# A two-helix minibinder against an archaeal nuclease domain

An arginine juts from a helix near the target's C-terminus, with more arginines close behind it, beside a site that also offers strand tyrosines and loop isoleucines. The target is a Phage-Barnase-EndoU-ColicinE5/D-RelE like nuclease 2 domain-containing protein from the TACK group, possibly a single domain of it.

Target sequence: MSVVRAFNGTRILLSEERWKHITLRHPELEDKMAKVLAAVANPDEVYVDPIEAVHVLKRLTHEISDHLVVIYRKEDGECYIRTAYYTSSRRKERRYKRFKRLKPS

Starting binder, 75 residues: QEYELEVKLLKYEEEVDYYELRIMMLFLKYARLKRAGDEEDMKIVISKYEEYKYKLNYYEKQVEEVERKLEKLNQ

Backbone model:
């Protein structure tokens, strides 16, 4: 079990089982757990979707894609990372228009 | 109803990002194979590109359909 404090101080958990599921789907993230946790702690942008999951985005340089997205949600009293993946700036700009934007720290 | 549509939308959006990234990876692989003159593997990459483009278009259409349904519910 990995733990990180989100931008707003909330404790966010990442289980080993969840990390296995994420990296099976997104094998390019297998060696990037530290980057995923860092994105939660210090995001460039934060959104809340209509089902109350939190999307944190970290801008990337010198990588195949433009942003790392990490999604976490409250489950049974704790917040857990649900998934992570890369997204392009084009997709990001279109997708998040209807989500509520929170201020990073 | 609205909740289930929002859950579907999130899943379809992740699929869109998945196939878009895979297509970008295929472009890089194609460039390497072209420099190496590996014409047989270039044909395999083209075939995968056509499959992934079909999948990307499919999931983009699903996103649009779910968005239309959500807009209709909010009228």
């Amino acid at each position: 079990m990995s733990v990180v404090r989100a931008f707003n101080g909330t404790r966010i958990l990442l289980s080993e089982e969840r990390w296995k599921h994420i990296t099976l789907r997104h094998p390019e993230l297998e060696d990037k757990m530290a980057k995923v946790l860092a994105a939660v702690a210090n995001p460039d942008e934060v959104y809340v979707d209509p089902i109350e999951a939190v999307h944190v985005l970290k801008r990337l340089t010198h990588e195949i894609s433009d942003h790392l997205v990490v999604i976490y949600r409250k489950e049974d009293g704790e917040c857990y990372i649900r998934t992570a993946y890369y997204t392009s700036s084009r997709r990001k700009e279109r997708r998040y228009k209807r989500f509520k934007r929170l201020k990073p720290s | 109803q609205e909740y289930e549509l929002e859950v579907k939308l999130l899943k379809y959006e992740e699929e869109v990002d998945y196939y878009e990234l895979r297509i970008m990876m295929l472009f890089l692989k194609y460039a390497r194979l072209k420099r190496a003159g590996d014409e047989e593997d270039m044909k395999i990459v083209i075939s995968k590109y056509e499959e992934y483009k079909y999948k990307l278009n499919y999931y983009e259409k699903q996103v649009e359909e779910v968005e239309r349904k959500l807009e209709k519910l909010n009228q």

The binder laid its first helix across the site, while its second helix reached that prominent arginine, the target's Arg91, and nearby Arg94. All structures and shifts in binding described here came from a computer model's assessment of predicted interfaces, and none was measured. Each round made one mutation in the parent, meaning the best design up to that point.

## The target's arginines and their surroundings

Round 1 made Y19D in the binder's first helix, where Tyr19 had no lasting contact with the target. The mutation was predicted to diminish binding. Asp19 found no partner either, so the contacts did not explain the result. Aspartate is a poor helix former and may have unsettled the binder itself.

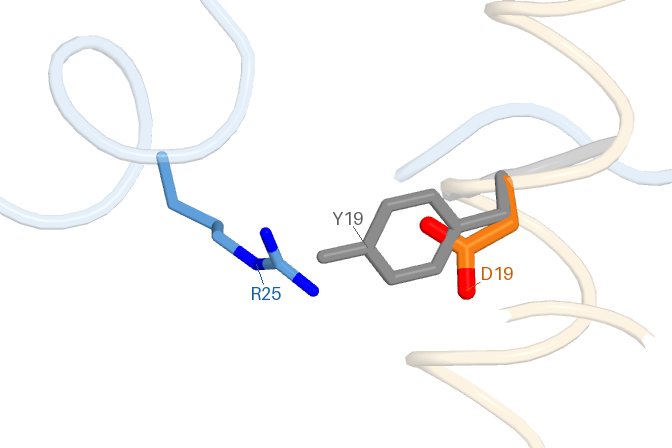
Y19D near the target's Arg25, with the old side chain in gray, the new one in orange and target residues in blue. Here and below, any dashes link polar atoms that lie close in one sampled model; the description keeps to bonds found in a majority of the models.

In round 2, E60K reversed a charge on the second helix, where Glu60 lay against the target's Arg91 and formed a salt bridge with it. Predicted binding diminished sharply. The model could no longer place the binder with confidence, so no new contacts could be read. Repulsion between lysine and the cluster of arginines was a likely cause.

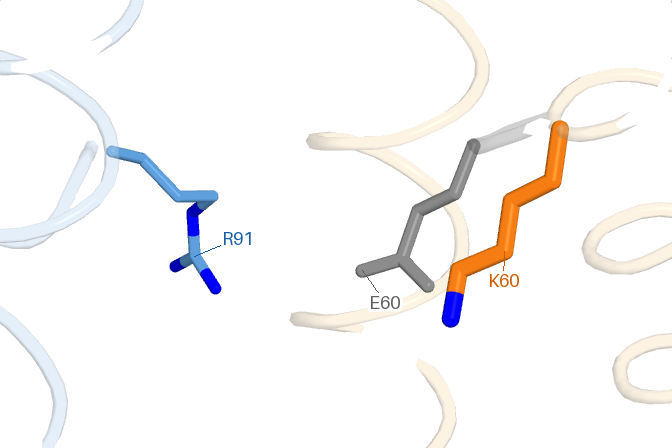
E60K shown with the target's Arg91.

Leu9, on the first helix, only grazed the target's Arg98, and round 3 shrank it with L9S. This was predicted to diminish binding. Ser9 grazed the same arginine. The binder's Leu10 gained contact with the target's Asp49 and Phe99, but its Glu67 lost a salt bridge to Arg94. A small polar side chain probably offered too little surface here.

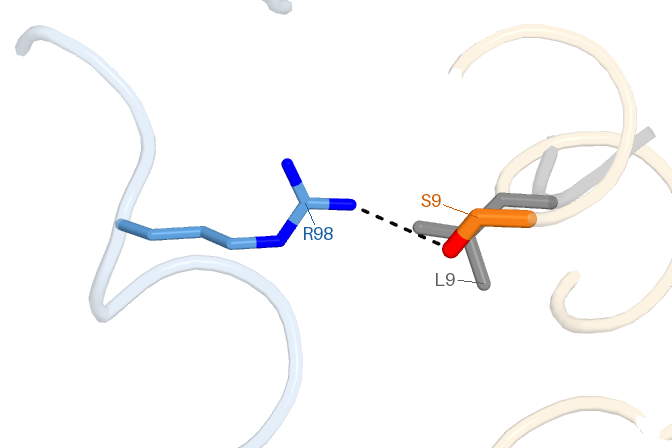
L9S beside the target's Arg98.

Round 4 returned to Glu60, the binder's partner for Arg91, with the uncharged substitution E60L. The model predicted diminished binding. Leu60 merely brushed Arg91, and the binder's Glu13 switched its salt bridge from Arg95 to Arg91. Together with the lysine result, this suggested a preference for negative charge at position 60, with a neutral residue costing less than a positive one.

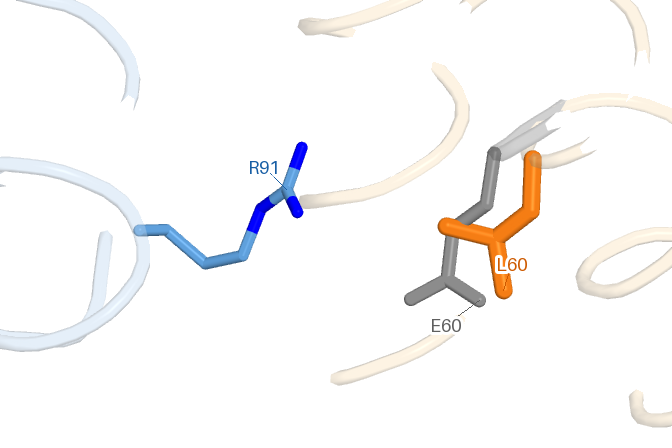
E60L with the target's Arg91.

Round 5 tested D17T in the middle of the first helix. Asp17 rested against the target's Tyr85 and Thr87, hydrogen-bonded to Thr87 and formed a salt bridge with Arg95. Binding was predicted to diminish. Thr17 stayed against Tyr85 and Thr87 but made neither polar link, and the binder's Glu14 and Glu20 also lost hydrogen bonds. Threonine's hydroxyl probably sat too close to the backbone to reach aspartate's partners.

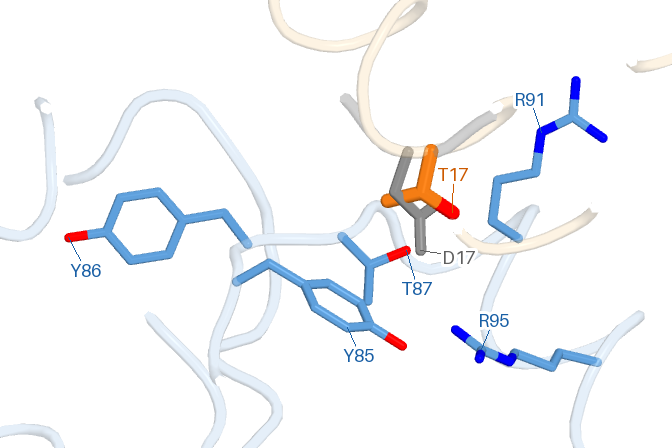
D17T among the target's Tyr85, Tyr86, Thr87, Arg91 and Arg95.

E6M came in round 6. Near the start of the first helix, Glu6 touched the target's Pro50 and Ile51 and paired with the charge of Arg98. The change was predicted to diminish binding severely. Met6 lay against Pro50, Arg98 and Phe99, with no salt bridge and no Ile51 contact. The new nonpolar contacts seemed a poor exchange for a carboxylate beside the arginine.

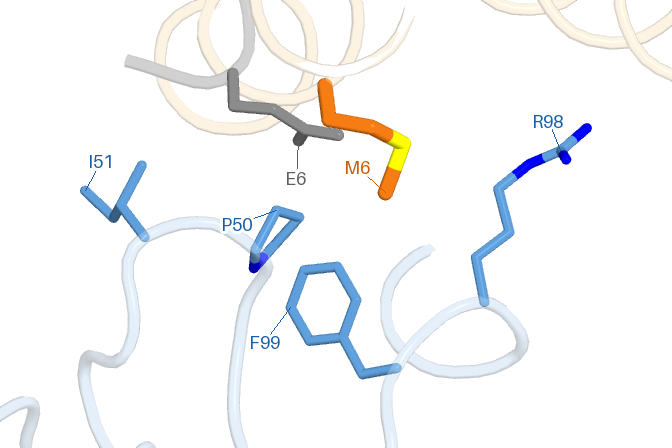
E6M with the target's Pro50, Ile51, Arg98 and Phe99.

In round 7, R22K swapped one positive side chain for another on the first helix, where Arg22 formed a salt bridge with the target's Glu28. Diminished binding was the prediction. Lys22 only skimmed Pro27 and Glu28. Charge alone appeared insufficient, perhaps because arginine's longer reach and broad guanidinium group were needed to engage the carboxylate.

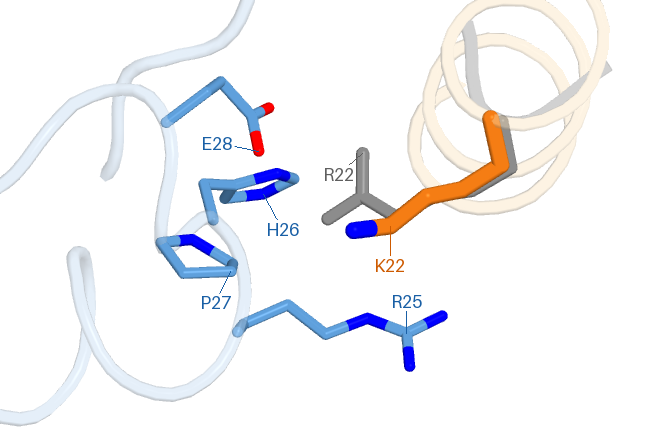
R22K facing the target's Arg25, His26, Pro27 and Glu28.

Round 8 put an aromatic ring, through L9Y, where Leu9 had made its faint contact with the target's Arg98. The mutation was predicted to boost binding, and this design became the parent. Tyr9 lay against Arg95 and Phe99 and hydrogen-bonded to the backbone of Arg95. The binder's Glu13 gained a salt bridge to Arg91, while Glu20 and Glu60 lost theirs. Tyrosine probably spanned a gap that leucine and serine left open. Leu10 again met Asp49 and Phe99, but it had also done so with L9S, so that shift was unlikely to explain the gain.

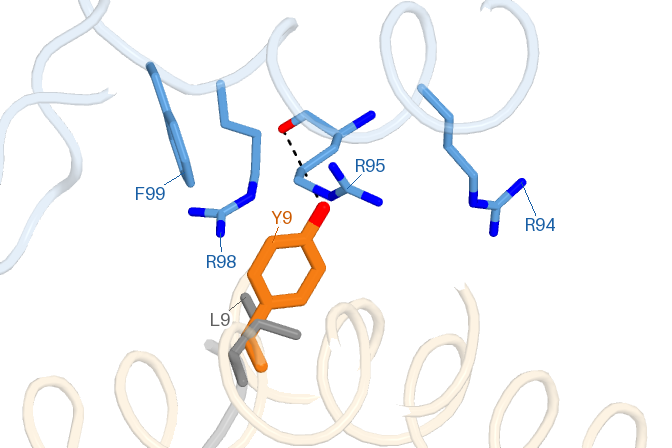
L9Y with the target's Arg94, Arg95, Arg98 and Phe99.

Round 9 removed a first-helix side chain with E20G. In the new parent, Glu20 hydrogen-bonded to the target's Ser88, formed a salt bridge with Arg90 and leaned on Arg91. Predicted binding was greatly diminished. Gly20 kept only a trace of contact with Arg91, and the binder's Tyr9 lost its backbone hydrogen bond. Besides giving up the polar links, glycine may have loosened the helix.

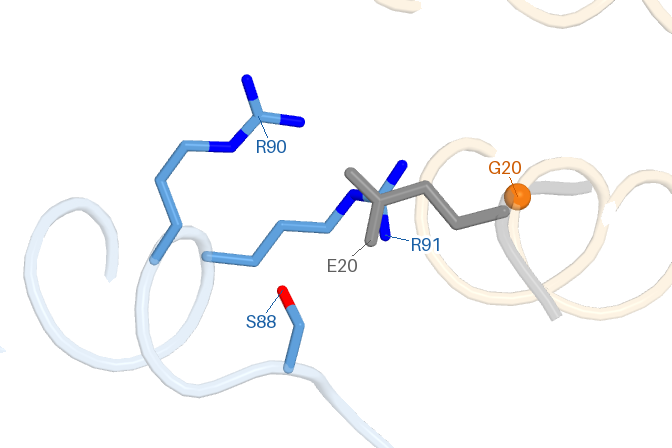
E20G near the target's Ser88, Arg90 and Arg91.

Late in the second helix, Leu70 was just within reach of the target's Arg98. Round 10 tried L70I, which left predicted binding essentially unchanged, and the parent was kept. Ile70 sat more fully against Arg98, but a little extra nonpolar contact at this edge seemed to count for little.

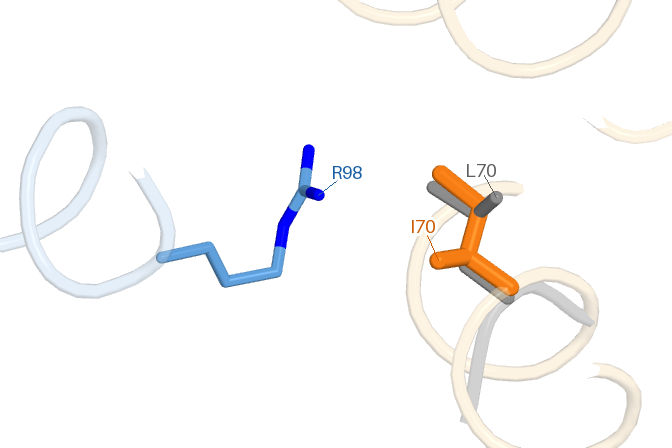
L70I beside the target's Arg98.

## The strand surface and the flanking contacts

Round 11 made D17I, replacing the aspartate that lay by the target's Tyr85 and made polar links to Thr87 and Arg95. This was predicted to diminish binding. Ile17 touched Tyr85, Arg91 and Arg95 but could form no side-chain hydrogen bonds, and the binder's Glu13 lost its salt bridge to Arg95. Like threonine, isoleucine is β-branched and left aspartate's polar partners unserved, which probably outweighed its packing.

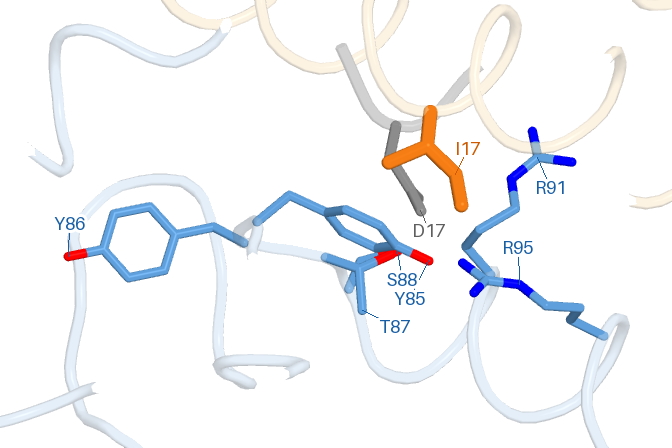
D17I among the target's Tyr85, Tyr86, Thr87, Ser88, Arg91 and Arg95.

At the binder's N-terminal end, Tyr3 rested on the target's Ile51, and round 12 replaced it through Y3I. A steep drop in binding was predicted. Ile3 hardly reached Ile51, the binder's Leu10 lost that contact too, and Tyr9 lost both Phe99 and its backbone hydrogen bond. Tyrosine may have helped seat this whole end of the helix.

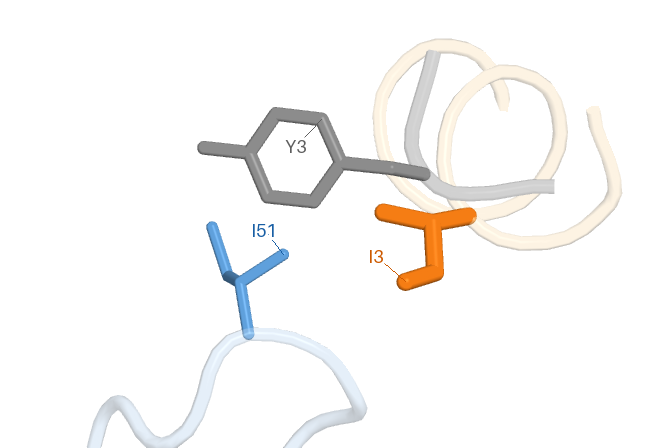
Y3I with the target's Ile51.

V16I, in round 13, enlarged Val16, which lay against the target's Arg91 from the first helix. The model predicted about the same binding, so the parent stood. Ile16 kept the contact, while the binder's Glu20 no longer leaned on that arginine. Either branched side chain appeared adequate here.

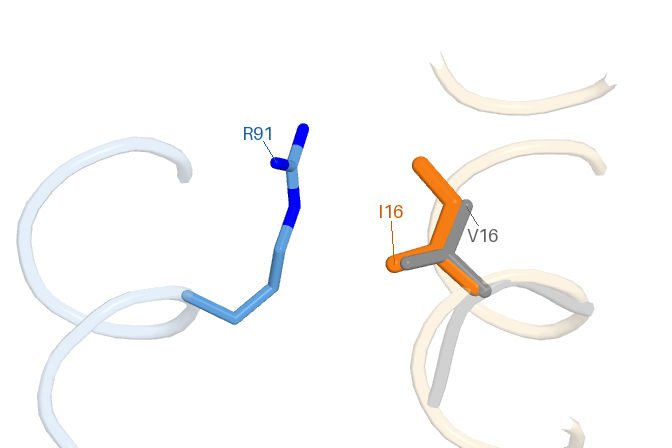
V16I against the target's Arg91.

Round 14 took only the hydroxyl from Tyr3, the binder's contact with Ile51, by making Y3F. Binding was predicted to diminish greatly. Phe3 still rested on Ile51, though the binder's Tyr9 and Glu20 lost their hydrogen bonds to Arg95 and Ser88. The local contacts did not explain so large an effect. Both replacements at position 3 lacked the hydroxyl, which had bonded to the target's Arg73 in the starting design, but that bond was not seen in this parent.

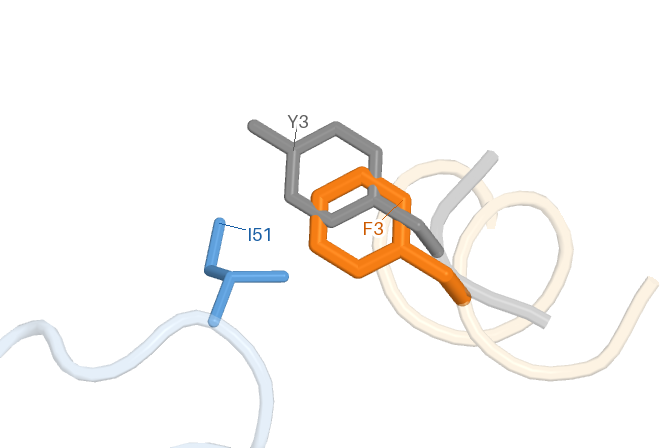
Y3F with the target's Ile51.

In round 15, E67N neutralized Glu67, the second-helix residue paired with the target's Arg94. The result was a large predicted loss of binding. Asn67 only brushed Arg98, and the binder's Tyr9 again lost its backbone hydrogen bond. Shorter and uncharged, asparagine could not keep a salt bridge that probably anchored the second helix.

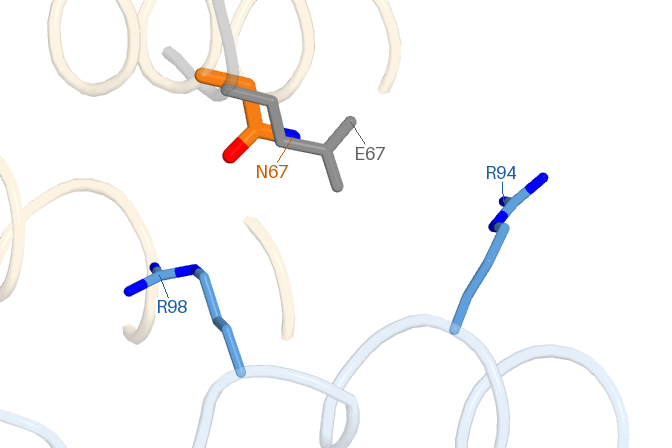
E67N with the target's Arg94 and Arg98.

Round 16 tried D17N, exchanging a carboxylate for an amide where Asp17 met the target's Tyr85, Thr87 and Arg95. It was predicted to boost binding, and the design, now carrying L9Y and D17N, became the parent. Asn17 stayed against Tyr85 and Thr87, hydrogen-bonded to Thr87 and Arg95, and added a hydrogen bond to the backbone of Tyr86. Elsewhere the binder's Glu20 regained its salt bridge to Arg91 and lost its bond to Ser88. Asparagine keeps aspartate's shape but can donate as well as accept hydrogen bonds. That probably suited the strand better than aspartate, threonine or isoleucine did.

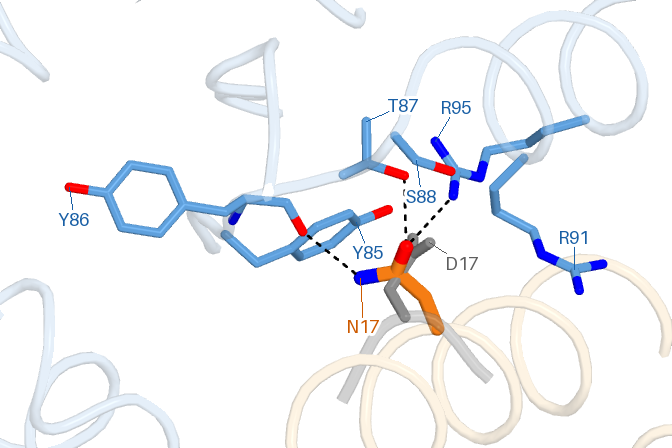
D17N among the target's Tyr85, Tyr86, Thr87, Ser88, Arg91 and Arg95.

## Around the middle of the interface

Leu56, on the second helix, had no consistent target contact when round 17 made L56Y. Predicted binding was neither boosted nor diminished to any real degree, and the mutation was not kept. Tyr56 just reached the target's Arg91. The binder's Glu60 gained a salt bridge to Arg94 while Tyr9 lost its backbone hydrogen bond, changes that may have offset each other.

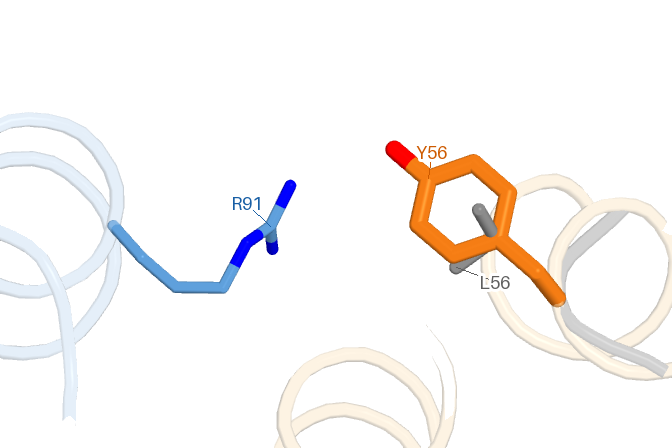
L56Y near the target's Arg91.

Round 18 introduced L21K on the first helix, where Leu21 lightly touched the target's Glu28, Ile64, Ser65 and Tyr86. The model predicted that this would diminish binding. The binder adopted a different pose, in which Lys21 had no stable contact with the target. A charged side chain may have been hard to accommodate in that partly nonpolar space, though the changed pose left the reason uncertain.

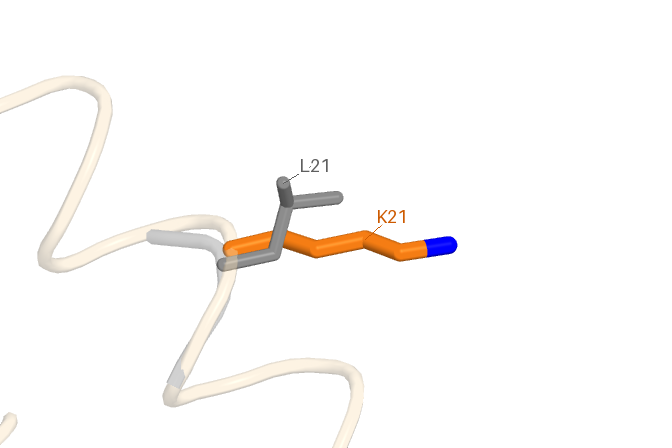
L21K, with the old binder laid onto the new pose and no target residue close enough to be drawn.

In round 19, E14D shortened Glu14, a first-helix residue that formed a salt bridge with the target's Arg82 and lay against Tyr85. Binding was predicted to diminish. Asp14 paired with Arg25 instead and left Tyr85, and the binder's Asn17 lost its hydrogen bond to Arg95. The charge was unchanged, so glutamate's extra length was probably what mattered.

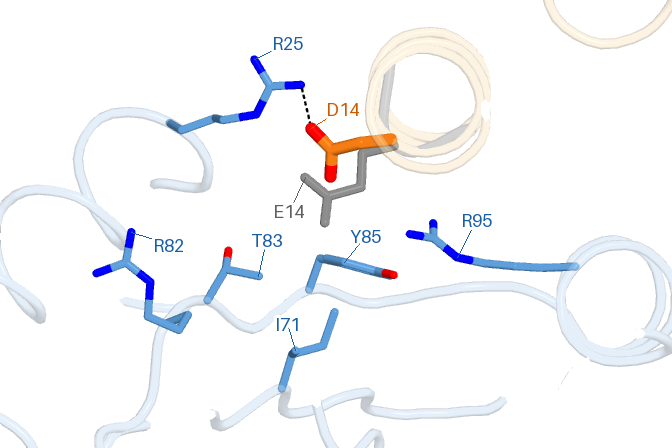
E14D with the target's Arg25, Ile71, Arg82, Thr83, Tyr85 and Arg95.

## The interface as a whole

The best design was the round 16 parent, carrying L9Y and D17N. Together these mutations were predicted to boost binding greatly over the start, and the interface was modelled with confidence.

Final binder: QEYELEVKYLKYEEEVNYYELRIMMLFLKYARLKRAGDEEDMKIVISKYEEYKYKLNYYEKQVEEVERKLEKLNQ

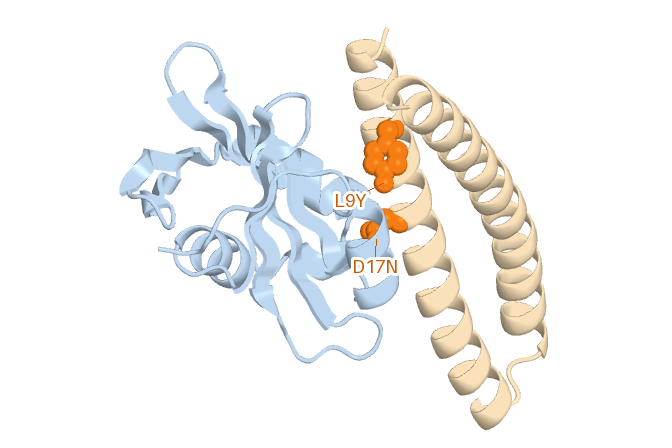
The whole final complex, with the target in pale blue, the binder in pale orange and the side chains that differ from the start as orange spheres.

The predictions favored a binder that met the target's arginines with glutamates: Glu6 for Arg98, Glu14 for Arg82, Glu20 and Glu60 for Arg91, and Glu67 for Arg94. Every replacement tried at these positions diminished predicted binding. At the target's acidic Glu28, the binder's Arg22 was preferred to lysine.

Beyond charge, the model favored tyrosine at binder position 3 against Ile51, and tyrosine at 9 to reach Phe99 and the Arg95 backbone. At 17 it preferred asparagine, whose amide bonded to Thr87, Arg95 and the Tyr86 backbone. Binder positions 16, 56 and 70 accepted the substitutions tried without predicted benefit. The binder's Glu13 and Glu15 also paired with arginines, and its Leu10, Met24, Met25 and Leu28 covered the target's loop isoleucines, but none of these was tested.

The predictions argued against positive charge at binder positions 21 and 60, β-branched residues at 17, serine at 9, aspartate at 19 and glycine at 20. They also warned against assuming that a similar side chain would do, since Y3F, E14D and R22K were all predicted to diminish binding.